The target is an Acb2/Tad1 hairpin domain-containing protein, or possibly one domain of it. The site is a helical surface with acidic residues at both ends, lysines along the way and small side chains in the middle.

Target sequence: MAHVYEGKPDARQLDTPAPTSRFRPRYRALTDEEKALHDTLKGKAEELEKLFEQVKDGRYKSLAFTSLEQSIMWIVKELTS

The binder is an antibody Fv, numbered sequentially along each chain.

Starting design: VH: EVQLQQSGAELVKPGASVKLSCTASGFTVRNYPMHWVKQRPEQGLEWIGRIDAKSGEIKYDPKFQGKATITADTSSNSAYLQLSSLTSEDTAVYYCSRELLPNLLLYWGQGTLVTVSA VL: DIQMTQSPSSLSASLGGKVTITCKASQDIHNDLAWYQHKPGKGPRLLIHYTDKLYPGIPSRFSGSGSGRDYSFSISNLEPEDIATYYCLQYKYGSTFGGGTKLEIK

Modelled complex:
């Protein structure tokens, strides 16, 4: 939602050469270094999730998993922008 | 394109010192710690040390403490390895390398052969 | 200080075959383990990082596995270009190479 598409784009494609908003995001290919960092981020997140599983079940544990997923989502979005 | 260009081969006498250079293009040495690695024939790769020019931190493997001195010059975009009190054990190819991630080496120079001979 | 024990120091195998090389760390390195190929006259080439992640452009016949202190590297479907020396590198606590494995192909 938010701002994934500004700067280069925006979100509803109803668009032509004139003054209308454009939602035509250009998907950027990752560099080799960015791909390696992305792989490492996912691996480290998986390690952290394994540690979370060692904690007893409960509401806070569920929140911890959700927070980790959100954190990875944002850092990956920044990496790929 | 990232490249690391190392200085040419050296033929030196025991007891002398030598200073090897590594000039980077495609990135700045201020932003990426630079590493030095020794490779002797049949002996494999040995990590010598690293320099983080931004923080000024320099770290050496204990085996090279007192033997090696690593420096960097951000104005010339270069890193250097000085080897002192040379002996035959210092005969080797020396590589500079740039990190991908902390301590994980990705880009390498072509290597500089140092030969210590009486 | 971390010691890395790499085995074997050398091996010979047939074209099209498979080889496996191991590295053991003196303590847990949390999957921060890379594998390099080194040929004379060139700088080492990164093949695998973070235990089992192929660096982009590396053929999938190279693979890695392991955890904790114990790690393995395999090459399947051996080709003549695989003649080289292979090294593990731990990068959790500084940088430490294994002793290397010379691979010959017959």
């Amino acid at each position: 939602m938010a701002h994934v598409y500004e700067g280069k784009p925006d979100a509803r494609q109803l668009d032509t050469p004139a003054p209308t908003s454009r939602f035509r995001p250009r998907y950027r290919a990752l560099t080799d270094e960015e791909k390696a960092l992305h792989d490492t981020l996912k691996g480290k997140a998986e390690e952290l999730e394994k540690l979370f599983e060692q904690v007893k079940d409960g509401r806070y544990k569920s929140l911890a998993f959700t927070s980790l997923e959100q954190s990875i989502m944002w850092i990956v979005k920044e990496l790929t922008s | 394109e990232v490249q690391l260009q190392q200085s040419g081969a050296e033929l030196v006498k025991p007891g002398a010192s030598v200073k090897l250079s590594c000039t980077a293009s495609g990135f700045t040495v201020r932003n990426y710690p630079m590493h030095w690695v020794k490779q002797r024939p049949e002996q494999g790769l040995e990590w010598i040390g690293r320099i983080d020019a931004k923080s000024g931190e320099i770290k050496y493997d204990p085996k090279f403490q007192g033997k090696a001195t690593i420096t960097a010059d951000t104005s010339s975009n270069s890193a250097y390895l000085q080897l002192s009190s040379l002996t035959s054990e210092d005969t080797a190819v020396y590589y500079c390398s740039r990190e991908l991630l902390p301590n994980l080496l990705l880009y390498w120079g072509q290597g500089t052969l140092v030969t210590v001979s009486a | 200080d971390i010691q890395m024990t790499q085995s074997p120091s050398s091996l010979s195998a047939s074209l099209g075959g498979k080889v496996t090389i191991t590295c053991k760390a003196s303590q847990d390195i949390h999957n921060d383990l890379a594998w390099y190929q080194h040929k004379p006259g060139k700088g080492p080439r990164l093949l695998i990082h973070y235990t089992d992640k192929l660096y982009p452009g590396i053929p999938s016949r190279f693979s890695g596995s392991g955890s904790g202190r114990d790690y393995s590297f395999s090459i399947s479907n051996l080709e003549p270009e695989d003649i080289a020396t292979y090294y593990c590198l731990q990068y959790k606590y500084g940088s430490t190479f294994g002793g290397g494995t010379k691979l010959e192909i017959k």

All structures and binding outcomes here are predictions from a modelled interface, not measurements. Each variant is made from, and compared with, the best design so far, called the template.

## Variant 1

Heavy-chain Tyr107 hydrogen-bonds to target Glu33. Light-chain Asp32 forms a salt bridge with target Lys44, and light-chain Tyr55 rests on target Asp32 and Ala36. Is heavy-chain Y107E with light-chain D32G + Y55F a gain, a loss or a wash?

Prediction: A large loss. No reliable pose emerges. Removing a salt bridge and putting a negative charge near target Glu33 could both contribute.

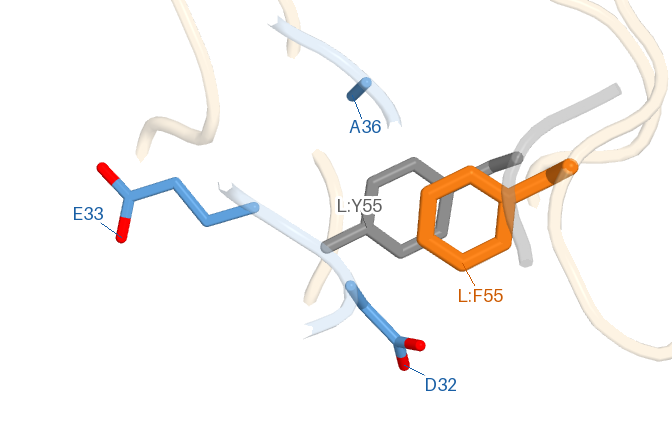
Light-chain Y55F near target Asp32, Glu33 and Ala36, with the old side chain gray, the new one orange and target residues blue. Dashes in these pictures mark polar contacts in a single prediction; the text follows the consensus of the predictions, so the two can differ.

## Variant 2

Light-chain Tyr55, in CDR-L2, lies against target Asp32 and Ala36. What does Y55W do to binding?

Prediction: It weakens binding. The complex cannot be placed with confidence, so no contacts explain why the larger ring fares worse in this setting.

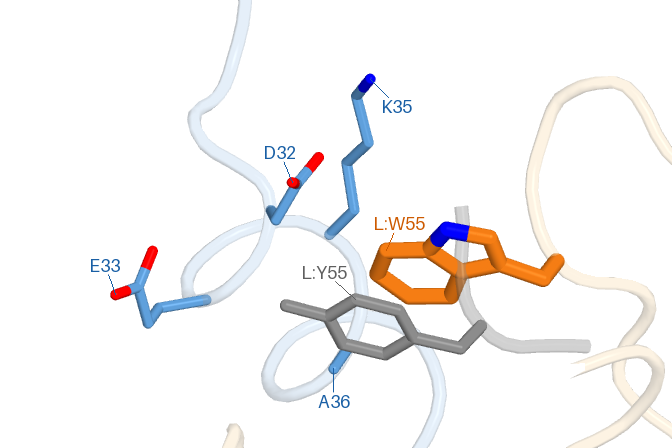
Light-chain Y55W beside target Asp32, Glu33, Lys35 and Ala36.

## Variant 3

Heavy-chain Leu100 sits against target Glu33 and Ala36. Light-chain His30 grazes target Lys44 and Glu47, while Tyr55 covers target Asp32 and Ala36. Is the binder worse after heavy-chain L100D with light-chain H30K + Y55N?

Prediction: Yes, it binds far worse. The pose is uncertain. Repulsion between the new aspartate and target Glu33 is plausible, as is the cost of losing the aromatic ring.

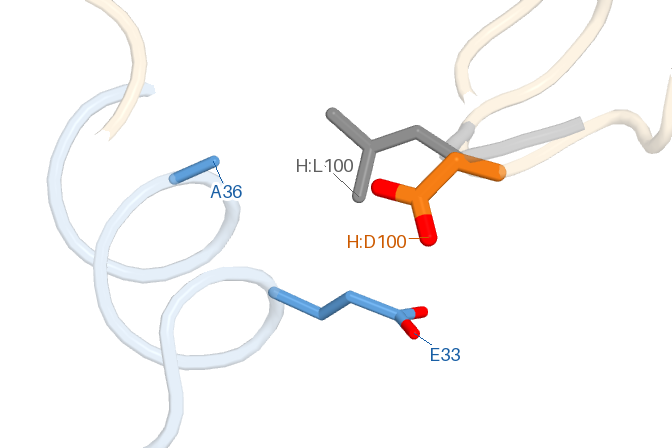
Heavy-chain L100D, overlaid on the template's pose, with target Glu33 and Ala36.

## Variant 4

Heavy-chain Leu101, in CDR-H3, leans on target Thr40. Is L101Q a gain, a loss or a wash?

Prediction: A gain. Glutamine keeps that contact and adds a hydrogen bond to the threonine. Its amide probably suits a hydroxyl-bearing neighbour better than leucine's hydrocarbon does. This variant becomes the template.

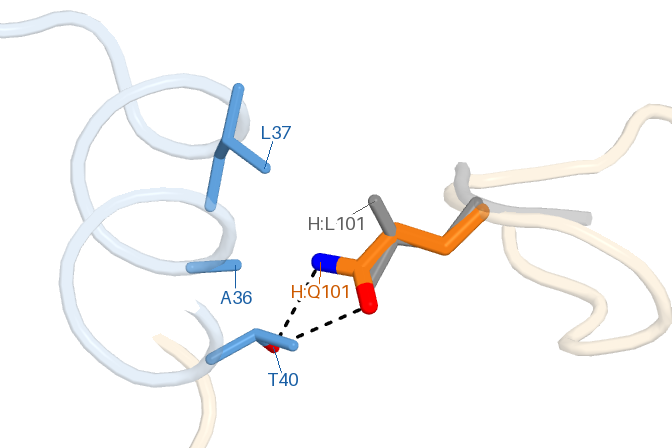
Heavy-chain L101Q with target Ala36, Leu37 and Thr40.

## Variant 5

Heavy-chain Leu100 touches target Glu33 and Ala36, and Gln101 bonds to target Thr40. Light-chain Lys53 lies against target Asp39. What does heavy-chain L100K + Q101G with light-chain K53R do to binding?

Prediction: It weakens binding greatly. There is no dependable pose. Glycine cannot make glutamine's side-chain hydrogen bond and may loosen the loop, but the mutations' effects cannot be separated.

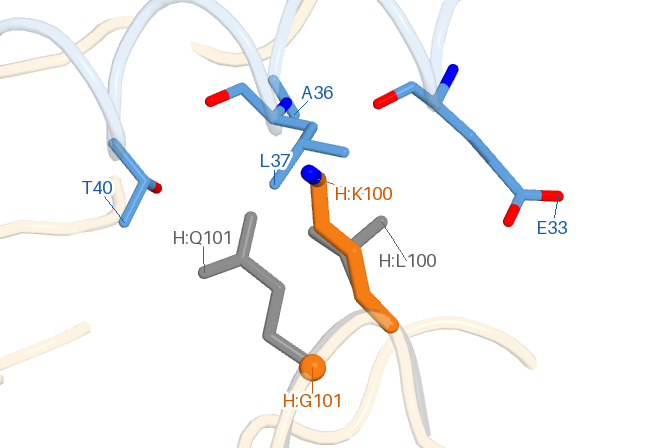
Heavy-chain L100K + Q101G, overlaid on the template's pose, with target Glu33, Ala36 and Thr40.

## Variant 6

Light-chain Leu54 only brushes target Asp39, while Tyr55 presses on target Asp32 and Ala36. Does L54V + Y55R make a worse binder than the template?

Prediction: Yes, much worse. The model settles on no clear pose. Arginine might seem a match for the nearby acids, but a flat ring may cover this patch better.

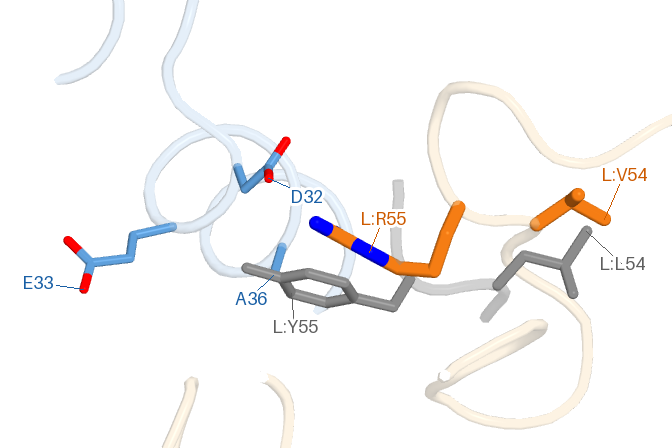
Light-chain L54V + Y55R near target Asp32, Glu33 and Ala36.

## Variant 7

Heavy-chain Leu100 packs against target Glu33 and Ala36. Does L100R bring a gain, a loss or a wash?

Prediction: A large loss. No trustworthy pose remains. Although target Glu33 offers an opposite charge, arginine may be too long for this spot, or too close in charge and position to heavy-chain Arg98.

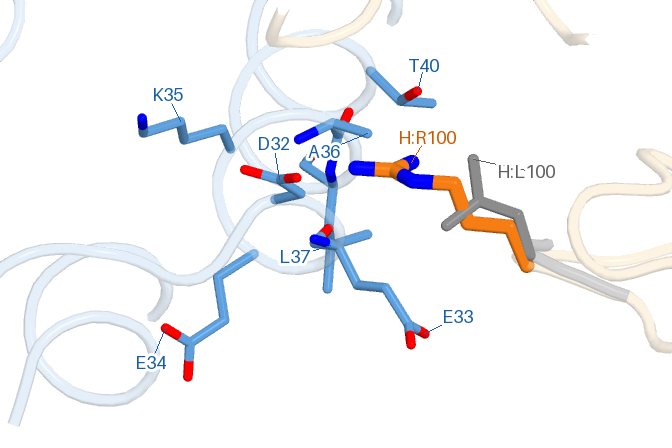
Heavy-chain L100R, overlaid on the template's pose, with target Glu33, Ala36 and their neighbours.

## Variant 8

Heavy-chain Arg98, at the base of CDR-H3, forms a salt bridge with target Glu33. How does R98Y affect binding?

Prediction: It weakens binding. Tyrosine makes no lasting target contact, the pose shifts, and heavy-chain Leu100 loses touch with target Ala36. The salt bridge appears to help position the loop.

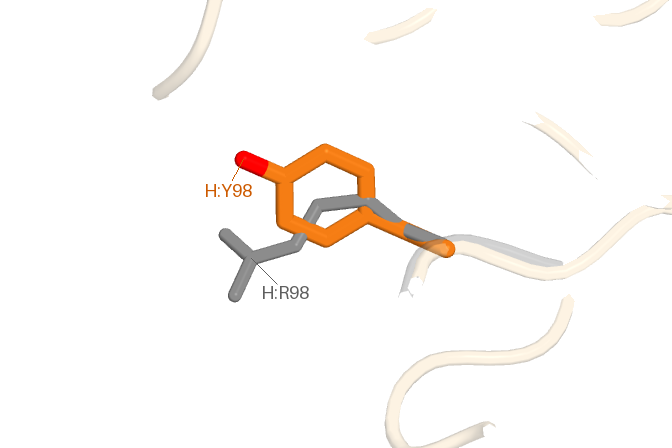
Heavy-chain R98Y, with the old binder overlaid on the new pose and no target residue close enough to draw.

## Variant 9

Heavy-chain Arg98 pairs with target Glu33. In this template, light-chain His30 and Tyr50 both hydrogen-bond to target Glu47; Tyr50 also lies over target Gly43 and Lys44, bonding to the glycine's backbone. Is the binder worse after heavy-chain R98N with light-chain H30N + Y50H?

Prediction: Yes, far worse. The pose is unresolved. Losing the salt bridge probably contributes, and the smaller light-chain ring may add to the cost.

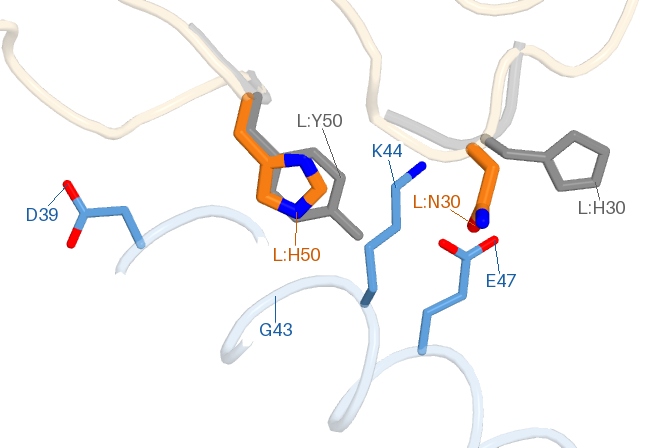
Light-chain H30N + Y50H, overlaid on the template's pose, with target Gly43, Lys44 and Glu47.

## Variant 10

Light-chain His30 bonds to target Glu47, as does Tyr50, which also bonds to the backbone of target Gly43. Is H30G + Y50F a gain, a loss or a wash?

Prediction: A gain. Gly30 has no stable target contact, while Phe50 packs against target Gly43, Lys44 and Glu47. Light-chain Asn31 regains a hydrogen bond to Glu47 that it had in the starting design, and light-chain Lys92 no longer sits near the like-charged target Lys44. These adjustments may outweigh the lost bonds, though neither mutation can take sole credit. Both enter the template.

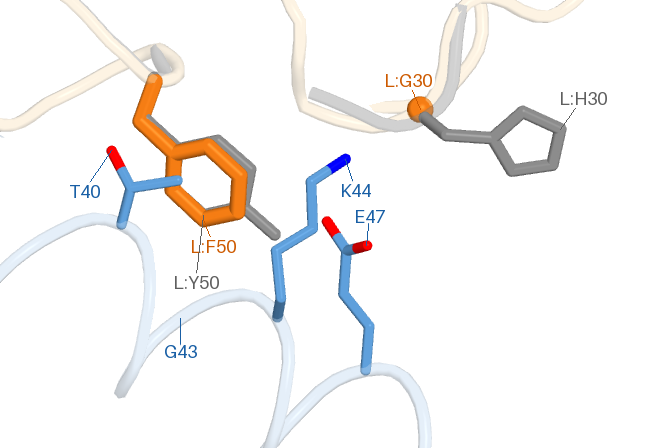
Light-chain H30G + Y50F with target Gly43, Lys44 and Glu47, the old binder overlaid on the new pose.

## Variant 11

Light-chain Leu54 skims target Asp39, and Tyr55 rests on target Asp32 and Ala36. What does L54P + Y55W do to binding?

Prediction: It weakens binding. Pro54 makes no steady contact, while Trp55 extends to target Glu33. Light-chain Phe50 trades target Glu47 for Thr40, and heavy-chain Leu100 leaves target Ala36. Proline may strain the loop, or tryptophan may crowd the leucine.

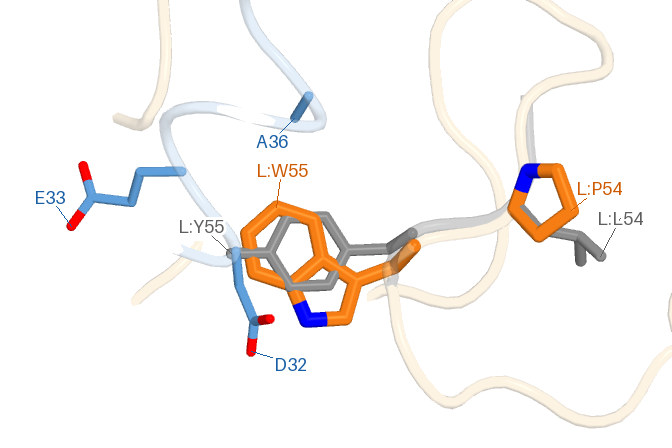
Light-chain L54P + Y55W near target Asp32, Glu33 and Ala36.

## Variant 12

Heavy-chain Arg98 and Leu100 both meet target Glu33, and Leu100 shares target Ala36 with light-chain Tyr55. Does heavy-chain R98Y + L100I with light-chain Y55W make a worse binder?

Prediction: Yes, much worse. Trp55 keeps the tyrosine's contacts, but Tyr98 makes no stable contact and Ile100 only grazes target Glu33. Heavy-chain Tyr107 stops packing there too, and light-chain Phe50 again trades target Glu47 for Thr40. The loosened hold on Glu33 is the likeliest cause.

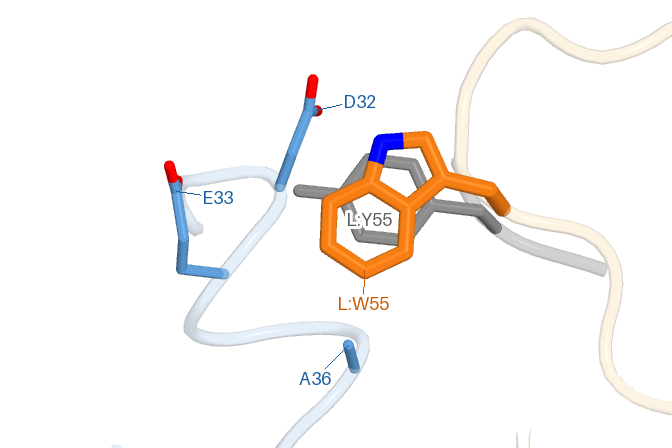
Light-chain Y55W with target Asp32, Glu33 and Ala36.

## Variant 13

Light-chain Asp32 forms a salt bridge with target Lys44, Leu54 brushes target Asp39, and Tyr55 covers target Asp32 and Ala36. Is D32H + L54T + Y55F a gain, a loss or a wash?

Prediction: A loss. Thr54 and Phe55 keep their predecessors' contacts, but His32 offers target Lys44 only a hydrogen bond. The pose moves, and heavy-chain Leu106 comes off target Glu33. Giving up the charge pair is a plausible reason.

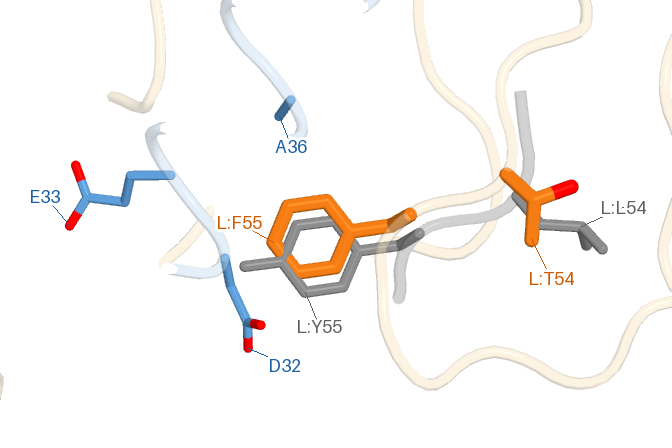
Light-chain L54T + Y55F near target Asp32, Glu33 and Ala36.

## Variant 14

Light-chain Phe50 lies across target Gly43, Lys44 and Glu47. What does F50T do to binding?

Prediction: It weakens binding. Threonine hydrogen-bonds to target Thr40, and in the shifted pose light-chain Asn31 swaps target Glu47 for bonds to Lys44 and the Gly43 backbone. These apparently cannot replace a broad ring filling the hollow that a glycine leaves on a helix.

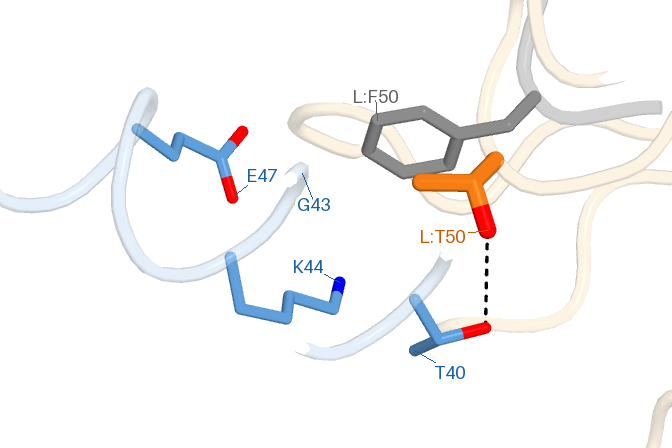
Light-chain F50T with target Thr40, Gly43, Lys44 and Glu47.

## Variant 15

Heavy-chain Leu100 touches target Glu33 and Ala36, while Leu105 has no steady target contact. Light-chain Tyr55 sits on target Asp32 and Ala36. Is the binder worse after heavy-chain L100T + L105P with light-chain Y55W?

Prediction: No, it binds better. Thr100 hydrogen-bonds to target Glu33 and packs against it, Trp55 spans target Asp32, Glu33 and Ala36, and Pro105 makes no lasting contact. Light-chain Phe50 moves from target Glu47 to Thr40, and packing is lost between heavy-chain Tyr107 and target Glu33, and between light-chain Lys53 and target Asp39.

Earlier variants with Y55W were all predicted losses, so context seems to matter. The smaller threonine may leave room for tryptophan, and proline may stiffen CDR-H3, but neither idea is tested alone. All three mutations enter the template.

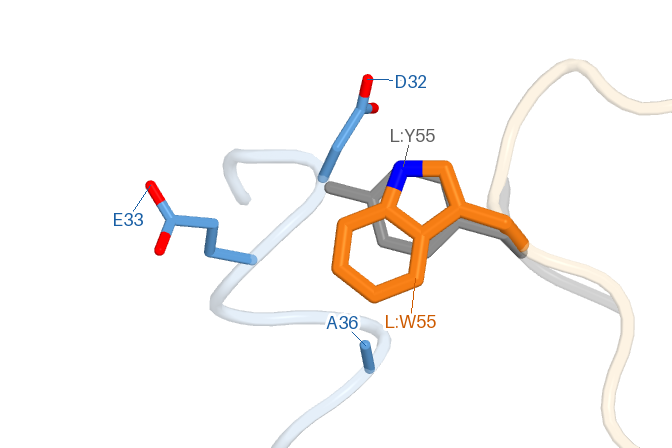
Light-chain Y55W against target Asp32, Glu33 and Ala36.

## Variant 16

Heavy-chain Tyr107 hydrogen-bonds to target Glu33. Is Y107F a gain, a loss or a wash?

Prediction: A wash. Phenylalanine packs against the glutamate instead. The hydroxyl seems dispensable, perhaps because heavy-chain Arg98 and Thr100 already supply polar partners. The template keeps Tyr107.

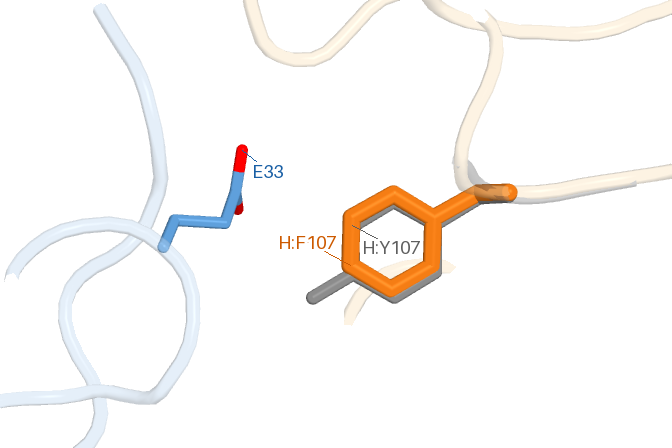
Heavy-chain Y107F with target Glu33, the old binder overlaid on the new pose.

## Variant 17

Heavy-chain Arg98 pairs with target Glu33, which Leu106 also touches. Light-chain Phe50 covers target Thr40, Gly43 and Lys44. What does heavy-chain R98F + L106F with light-chain F50Y do to binding?

Prediction: It weakens binding greatly. No credible pose is found. Removing the salt bridge is the leading suspect, since every variant lacking Arg98 scores below its template, though the other mutations may contribute.

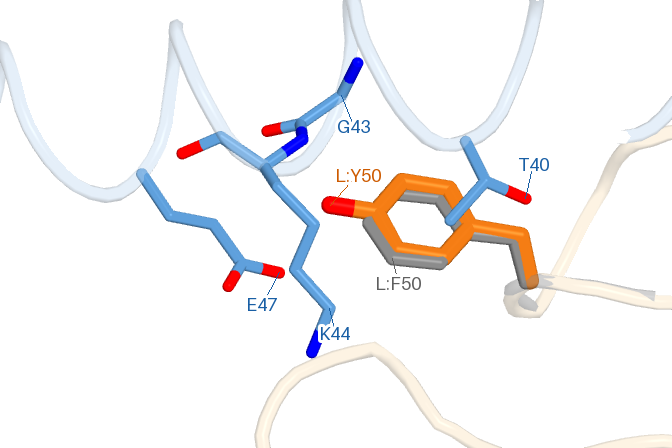
Light-chain F50Y, overlaid on the template's pose, with target Thr40, Gly43, Lys44 and Glu47.

## What the predictions favor

The best design is variant 15, carrying heavy-chain L100T + L101Q + L105P and light-chain H30G + Y50F + Y55W. It is predicted to bind far better than the start, with moderate confidence in its interface.

Final design: VH: EVQLQQSGAELVKPGASVKLSCTASGFTVRNYPMHWVKQRPEQGLEWIGRIDAKSGEIKYDPKFQGKATITADTSSNSAYLQLSSLTSEDTAVYYCSRETQPNLPLYWGQGTLVTVSA VL: DIQMTQSPSSLSASLGGKVTITCKASQDIGNDLAWYQHKPGKGPRLLIHFTDKLWPGIPSRFSGSGSGRDYSFSISNLEPEDIATYYCLQYKYGSTFGGGTKLEIK

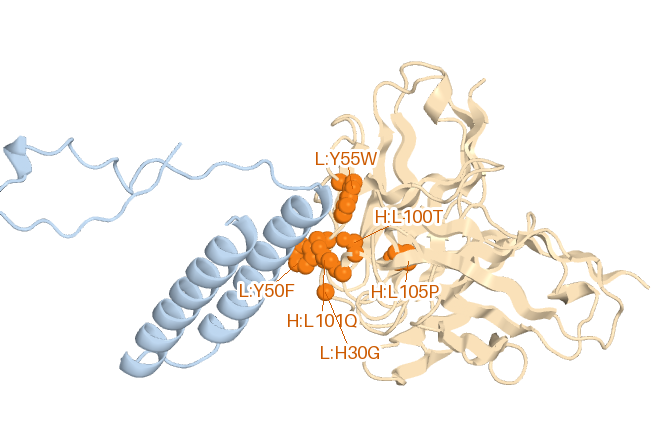
The final complex, with the target pale blue, the binder pale orange and the mutated side chains as orange spheres.

Around target Glu33, the predictions favor arginine at heavy-chain 98 and a compact, neutral hydrogen-bond donor such as threonine at 100, supported by Leu106 and either tyrosine or phenylalanine at 107. Mid-site, they favor glutamine at heavy-chain 101, which in the final model bonds to target Thr40 and the Ala36 backbone and touches Leu37.

On the light chain, they favor phenylalanine at 50 over target Gly43, aspartate at 32 opposite target Lys44, and Asn31 bonding to target Glu47, with glycine at 30. Position 55 suits an aromatic ring over target Asp32 and Ala36, flanked by His49 and Pro56. Tryptophan comes out ahead there only alongside heavy-chain Thr100 and Pro105.

The predictions argue against breaking either salt bridge, shrinking the ring at light-chain 50, or putting a charge at heavy-chain 100, even one opposite to that of target Glu33.